Biochemist: A loop tyrosine, with binder side chains gathered around it, marks this site on ribosome-recycling factor from Acetivibrio thermocellus.

The target sequence is MDEYKNIEEKMKKTVSVLKDELNTVRAGRANAAILDRITVDYYGVPTPINQLGTISVPEPRVIVIQPWDAQILKEIEKEIQKSDIGINPNNDGKVIRLVFPPLTEERRKELTKLAKKYGEDAKVAIRSIRRDGIEKKKAMKKNGEITEDDLKSAEKDIQNLTDKYIAEIDKLIEIKEKEILEV

The starting 90-residue minibinder is NAELLRMVRHARQMVRMIDDRRTARRLMAHLNEIEREIRAGAASTRRERRDYRGHLQTLAPVASQLLQRQIRRNPGEGGKNRAIRALINQ

The two are predicted to dock like this:
């Protein structure tokens, strides 16, 4: 049981690395994190925008900022205009909206291809973990540490883990590809 | 709304220690308005309570940072500065 936990932890790590890699595939989607570096003077204190109100992403290319204190709307707008994010804010007196430009078709194809490559590399890593796990169990059977029935059970369990994490990788790539097409 | 009113009281205690009278008056007026709204029932839903909590969680650190700056500018106010640090650590 501890050996299967080790195999699964390696497979989970592989998927975690894939998630990190997919996050670096910039899809042009509006991401509230772009605002994290912008501060606004509030009562004389530089204050991050996310502390001044709620930040939401109601649509793939739209960020909405609704401050707790409407008096700060103009200062938030001003600091966004001064920032290097390159988006001109729209202030309607209640919220600030940032609308991002769409991706070109050429860029969409590039990002899709990159996401697919990351997914295939992760699957190769999962299959390598399966192979190493099966080889270790075969050596244990040869050494008399486990029975033939134990080996058959282990091979089945390792394959089930492999199938589970391959399916999760497929799902992550499908979600990312859909995200790229929607922007 | 006992949690929200405790947050208001704590922020008021900090604001009272601020030497800059204009800033202290502005912050106190803002806290008074927030308390008035809470007592009038404006924090009745889960979303409304979350929004008031977020607002108070912005104002309290602002007061704390102003006080920390004030302590650095006035190192000779040992008794007052100890009281300020105690409030900030609450």
């Amino acid at each position: 049981m501890d050996e299967y936990k080790n195999i699964e932890e390696k497979m989970k790590k592989t998927v975690s690395v894939l998630k990190d890699e997919l996050n670096t595939v910039r899809a042009g989607r509006a991401n509230a994190a772009i605002l994290d570096r912008i501060t606004v003077d509030y009562y004389g204190v530089p204050t991050p925008i996310n502390q001044l109100g709620t930040i939401s992403v109601p649509e793939p290319r739209v960020i909405v900022i609704q401050p707790w204190d409407a008096q700060i709307l103009k200062e938030i707008e001003k600091e966004i205009q001064k920032s290097d994010i390159g988006i001109n804010p729209n202030n309607d007196g209640k919220v600030i909206r940032l609308v991002f430009p769409p991706l070109t078709e050429e860029r969409r194809k590039e990002l899709t291809k990159l996401a697919k490559k990351y997914g295939e590399d992760a699957k190769v890593a999962i299959r390598s973990i399966r192979r190493d796990g099966i080889e270790k169990k075969k050596a244990m059977k040869k050494n008399g540490e486990i029975t033939e029935d134990d080996l058959k059970s282990a091979e089945k369990d390792i394959q089930n883990l492999t199938d589970k994490y391959i399916a999760e990788i497929d799902k992550l790539i499908e979600i990312k590809e859909k995200e790229i097409l929607e922007v | 709304n006992a949690e929200l009113l405790r947050m208001v009281r704590h922020a008021r205690q900090m604001v009272r220690m601020i030497d800059d009278r204009r800033t202290a008056r502005r912050l106190m007026a803002h806290l008074n308005e927030i308390e008035r709204e809470i007592r009038a029932g404006a924090a009745s839903t889960r979303r409304e309570r979350r929004d008031y909590r977020g607002h108070l969680q912005t104002l309290a650190p602002v007061a704390s940072q102003l006080l920390q700056r004030q302590i650095r500018r006035n190192p000779g106010e040992g008794g007052k500065n100890r009281a300020i640090r105690a409030l900030i650590n609450q």

How do they meet?

Structural biologist: Binder helix 2 meets that tyrosine, target Tyr43, while helix 3 lies across target Tyr42, Val45 and Trp68. All structures and shifts in binding here are computed rather than measured.

Biochemist: The first trial changes the binder by p.Thr58Asn/p.Leu66Glu. What happens?

Structural biologist: In helix 3, Thr58 rests against target Tyr42 and hydrogen-bonds to Trp68 and the Gln51 backbone, while binder Leu66 covers target Val45. The pair is strongly disfavored by the calculation, and no reliable binding arrangement emerges. A charge beside valine may be costly, but neither change can be blamed alone.

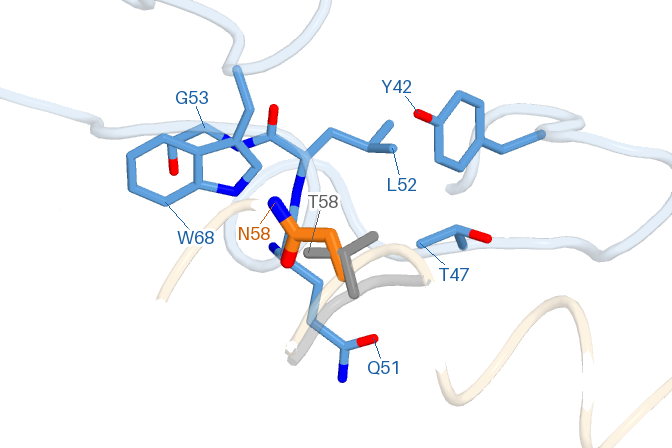
Binder p.Thr58Asn is overlaid on the earlier pose near target Tyr42, Gln51 and Trp68, with the old side chain gray, the new orange and the target blue. Only one of the repeated predictions is pictured each time, with dashes for its possible hydrogen bonds; some don't hold up in repeat predictions, and the text doesn't count them.

Biochemist: What about p.Gln65Ala?

Structural biologist: Gln65, in helix 3, also touches target Val45. The change is predicted to be harmless, though it is not kept. Alanine still reaches Val45, and binder Thr58 picks up target Leu52. The amide seems dispensable.

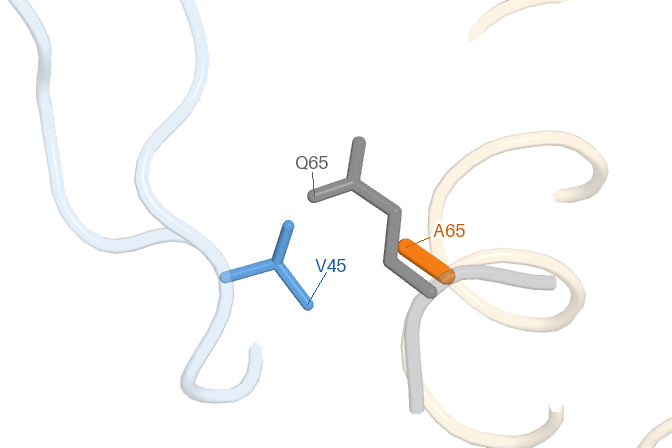
Binder p.Gln65Ala is shown beside target Val45.

Biochemist: And p.Leu66Phe, replacing the leucine on target Val45 with a ring?

Structural biologist: Predicted affinity falls sharply. The binder cannot be placed with confidence, so a poor fit for the rigid, nonpolar ring is only a guess.

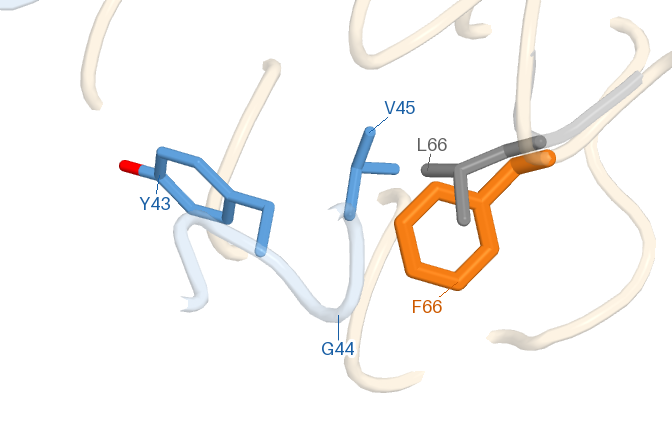
Binder p.Leu66Phe is overlaid on the earlier pose near target Tyr43, Gly44 and Val45.

Biochemist: How does p.Gly54Phe/p.Gln65Met fare?

Structural biologist: Gly54, in helix 3, only grazes target Trp68, and binder Gln65 contacts target Val45. This is a large predicted loss, with no dependable model of the complex. Phenylalanine may lack room where glycine sits, although methionine could contribute.

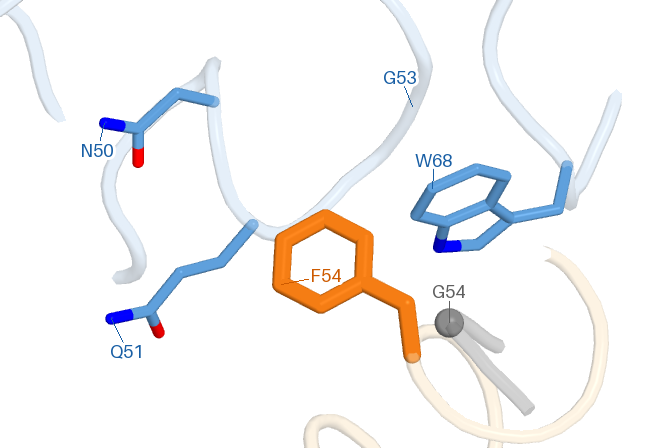
Binder p.Gly54Phe is shown near target Gln51, Gly53 and Trp68.

Biochemist: What comes of p.Val62Ile/p.Glu77Gly?

Structural biologist: Val62, in helix 3, leans on target Val45, while Glu77, in a binder loop, has no lasting target contact. The variant is expected to be a stronger binder and becomes the running best. Isoleucine reaches target Tyr42 as well as Val45, and binder Gly77 remains unengaged. The extra carbon plausibly fills a hydrophobic gap, but the two changes are not tested separately.

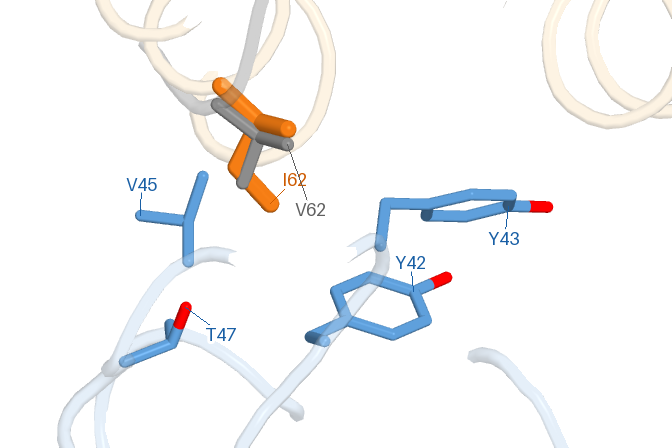
Binder p.Val62Ile is shown with target Tyr42, Tyr43 and Val45.

Biochemist: Next is p.Arg69Pro. What does the arginine do?

Structural biologist: From helix 3, it hydrogen-bonds to the backbone of target Gly44. Predicted affinity is about level, and arginine stays. Proline makes no persistent contact, suggesting that the bond contributes little.

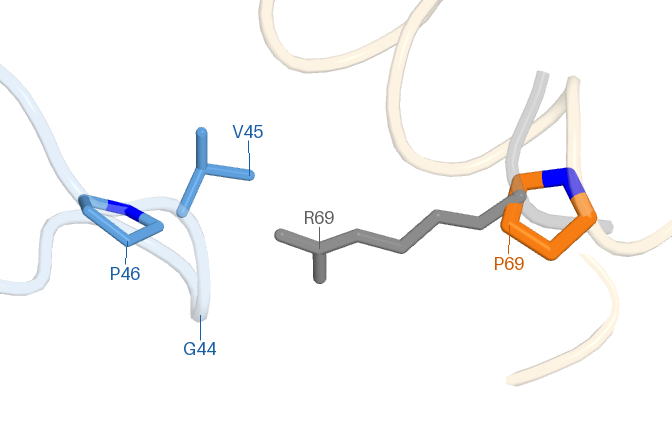
Binder p.Arg69Pro is shown near target Gly44, Val45 and Pro46.

Biochemist: And p.Leu66Tyr, again replacing the leucine against target Val45?

Structural biologist: That is a predicted gain, and it is carried forward. Tyrosine hydrogen-bonds to the backbone of target Tyr43. Binder Asp51 also gains a bond to target Thr54, while binder Arg69 loses its bond to target Gly44. The hydroxyl may explain the contrast with phenylalanine, though that trial has valine at binder position 62.

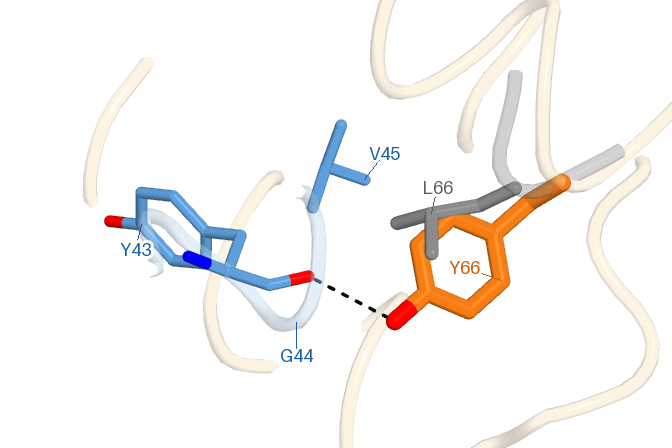
Binder p.Leu66Tyr is shown with target Tyr43, Gly44 and Val45.

Biochemist: What does p.Leu59Ala do?

Structural biologist: Leu59, in helix 3, nestles against target Tyr42 and Tyr43. Shortening it is predicted to be very harmful, and no convincing complex results. Alanine probably leaves a hollow beside both rings.

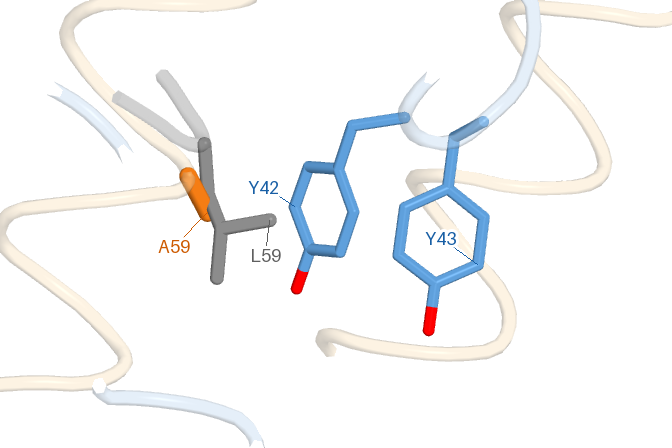
Binder p.Leu59Ala is shown beside target Tyr42 and Tyr43.

Biochemist: Then p.Ile62Val/p.Tyr66Leu restores two starting residues. With what effect?

Structural biologist: Ile62 spans target Tyr42 and Val45, and binder Tyr66 bonds to the target's Tyr43 backbone. The reversal is heavily disfavored by the calculation. Valine still touches both partners and leucine returns to Val45, but the backbone bond disappears. So do the bonds from binder Asp51 and His55 to target Thr54 and Tyr42, respectively, and binder Thr58's packing against target Gln51. Since Gly77 remains, it seems insufficient to sustain the earlier gains.

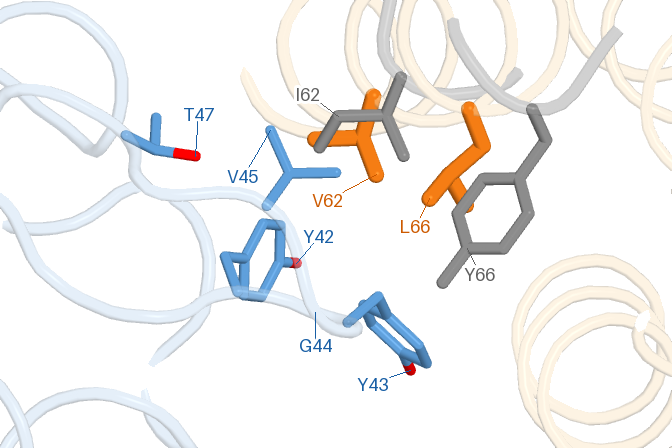
Binder p.Ile62Val/p.Tyr66Leu is shown with target Tyr42, Tyr43 and Val45.

Biochemist: How about p.Ile62Lys, at that same contact with target Tyr42 and Val45?

Structural biologist: A much weaker binder is expected, and its placement is uncertain. Burying a charge between an aromatic ring and a valine would likely cost lysine its water without supplying a partner.

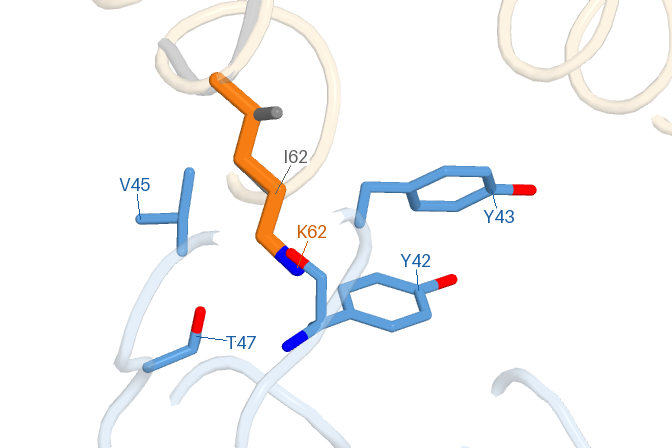
Binder p.Ile62Lys is overlaid on the earlier pose near target Tyr42, Tyr43 and Val45.

Biochemist: And p.Tyr66Arg, exchanging the residue bonded to the target's Tyr43 backbone?

Structural biologist: Predicted affinity falls steeply, leaving no trustworthy contacts to inspect. Arginine can donate hydrogen bonds too, so a donor alone appears inadequate. Its charge and flexibility may suit the neighboring target Val45 poorly.

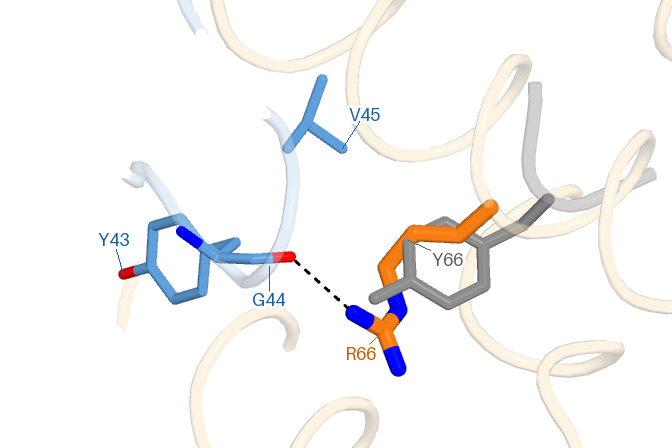
Binder p.Tyr66Arg is shown near target Tyr43, Gly44 and Val45.

Biochemist: Over in helix 2, what follows from p.Arg26Val?

Structural biologist: Arg26 lies against target Tyr43. The predicted loss is large, with no well-defined docking. Arginine's long side chain can lie along an aromatic ring, whereas valine may fall short and is also less suited to a helix.

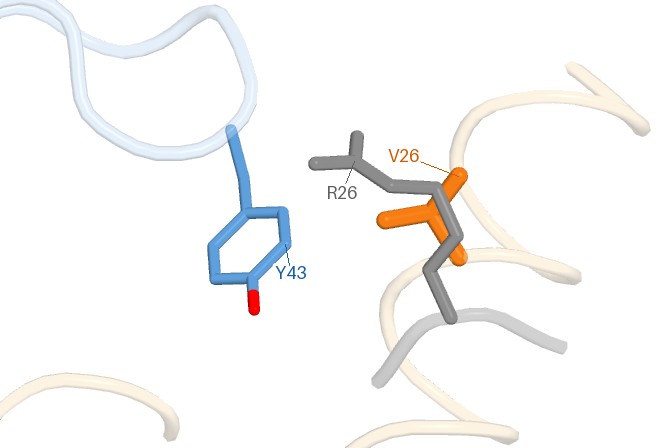
Binder p.Arg26Val is shown beside target Tyr43.

Biochemist: What about p.Thr58Ala?

Structural biologist: In the running best, Thr58 contacts target Tyr42 and Gln51 and bonds to the latter's backbone. Alanine is predicted to be very harmful. It only brushes target Tyr42, Gln51 and Trp68. Binder Tyr66 gains contact with target Val45, but binder Asp51 and His55 lose their bonds to target Thr54 and Tyr42. Threonine's hydroxyl and methyl probably help seat the whole helix.

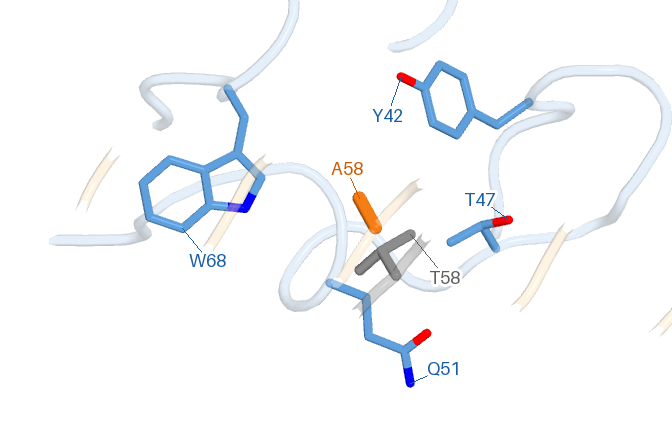
Binder p.Thr58Ala is shown with target Tyr42, Gln51 and Trp68.

Biochemist: And p.Leu27Gly?

Structural biologist: Leu27, in helix 2, presses against target Tyr43. Glycine is strongly disfavored by the calculation, which finds no credible bound position. Removing the side chain presumably uncovers the ring and may loosen the helix.

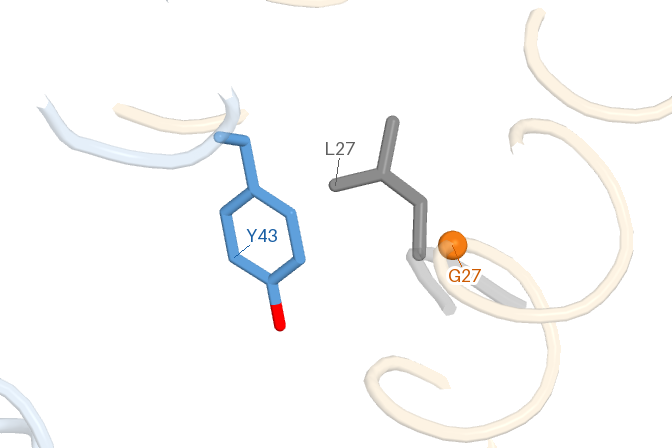
Binder p.Leu27Gly is overlaid on the earlier pose beside target Tyr43.

Biochemist: What happens with p.Pro61Trp?

Structural biologist: Pro61 sits in helix 3 without consistently touching the target. Predicted affinity rises, and tryptophan joins the running best. It lies against target Val45 and Thr47, while binder Tyr66 adds contact with Val45. The broad indole probably covers unused strand surface, and replacing proline may also steady the helix.

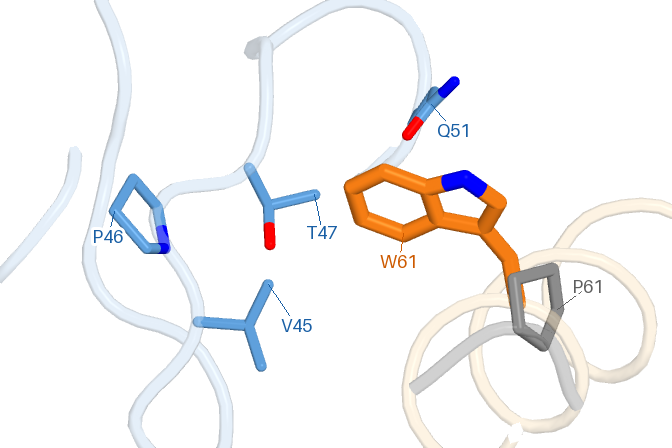
Binder p.Pro61Trp is shown near target Val45, Pro46 and Thr47.

Biochemist: And p.Tyr66Trp?

Structural biologist: Tyr66 now both bonds to the target's Tyr43 backbone and touches Val45. The change is predicted to be neutral, so tyrosine stays. Tryptophan keeps the bond, presumably through its ring NH, but loses the Val45 contact. Either aromatic donor seems to serve.

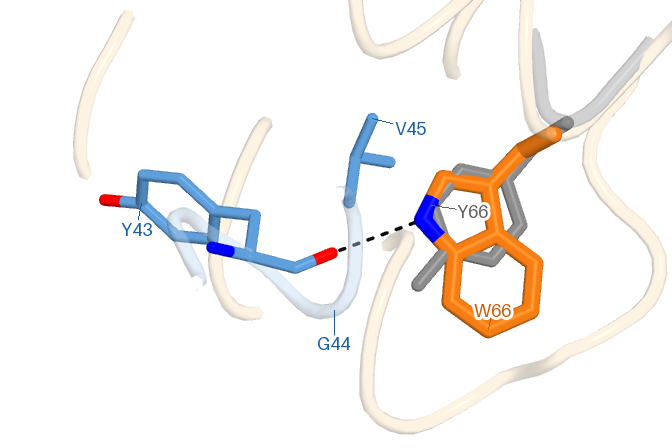
Binder p.Tyr66Trp is shown with target Tyr43, Gly44 and Val45.

Biochemist: Which design is best overall?

Structural biologist: The one carrying p.Pro61Trp/p.Val62Ile/p.Leu66Tyr/p.Glu77Gly. It is expected to be a far stronger binder than the start, and its interface is modelled with confidence.

Its sequence is NAELLRMVRHARQMVRMIDDRRTARRLMAHLNEIEREIRAGAASTRRERRDYRGHLQTLAWIASQYLQRQIRRNPGGGGKNRAIRALINQ

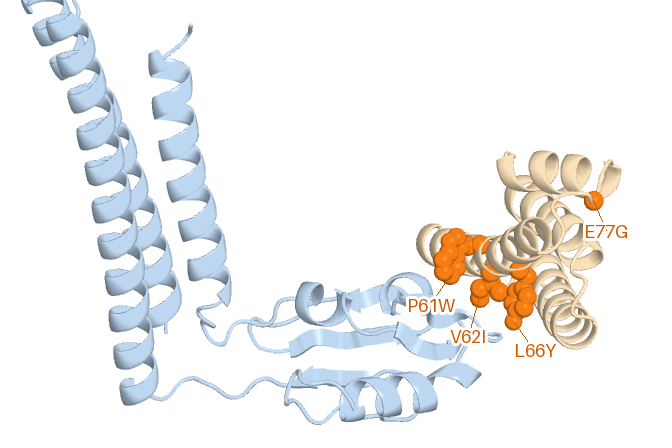
The final complex shows the target in pale blue and the binder in pale orange, with side chains that differ from the start as orange spheres.

Biochemist: So what does this target want from a binder?

Structural biologist: The predictions favor close packing around target Tyr42, Tyr43 and Val45, supported by hydrogen bonds to the target backbone. On the binder, that means a long side chain such as arginine at 26, leucines at 27 and 59, and threonine at 58. It also means a broad aromatic at 61, a hydrophobic residue such as isoleucine at 62, and an aromatic hydrogen-bond donor at 66. Binder His30 and His55 bond to the two target tyrosines but are untested, while positions 65 and 69 appear more tolerant.

The predictions argue against shrinking binder residues 26, 27, 58 or 59, placing charge at 62 or 66, and using phenylalanine at 66. Bulk at 54 is also suspect, though that evidence comes only from a paired change.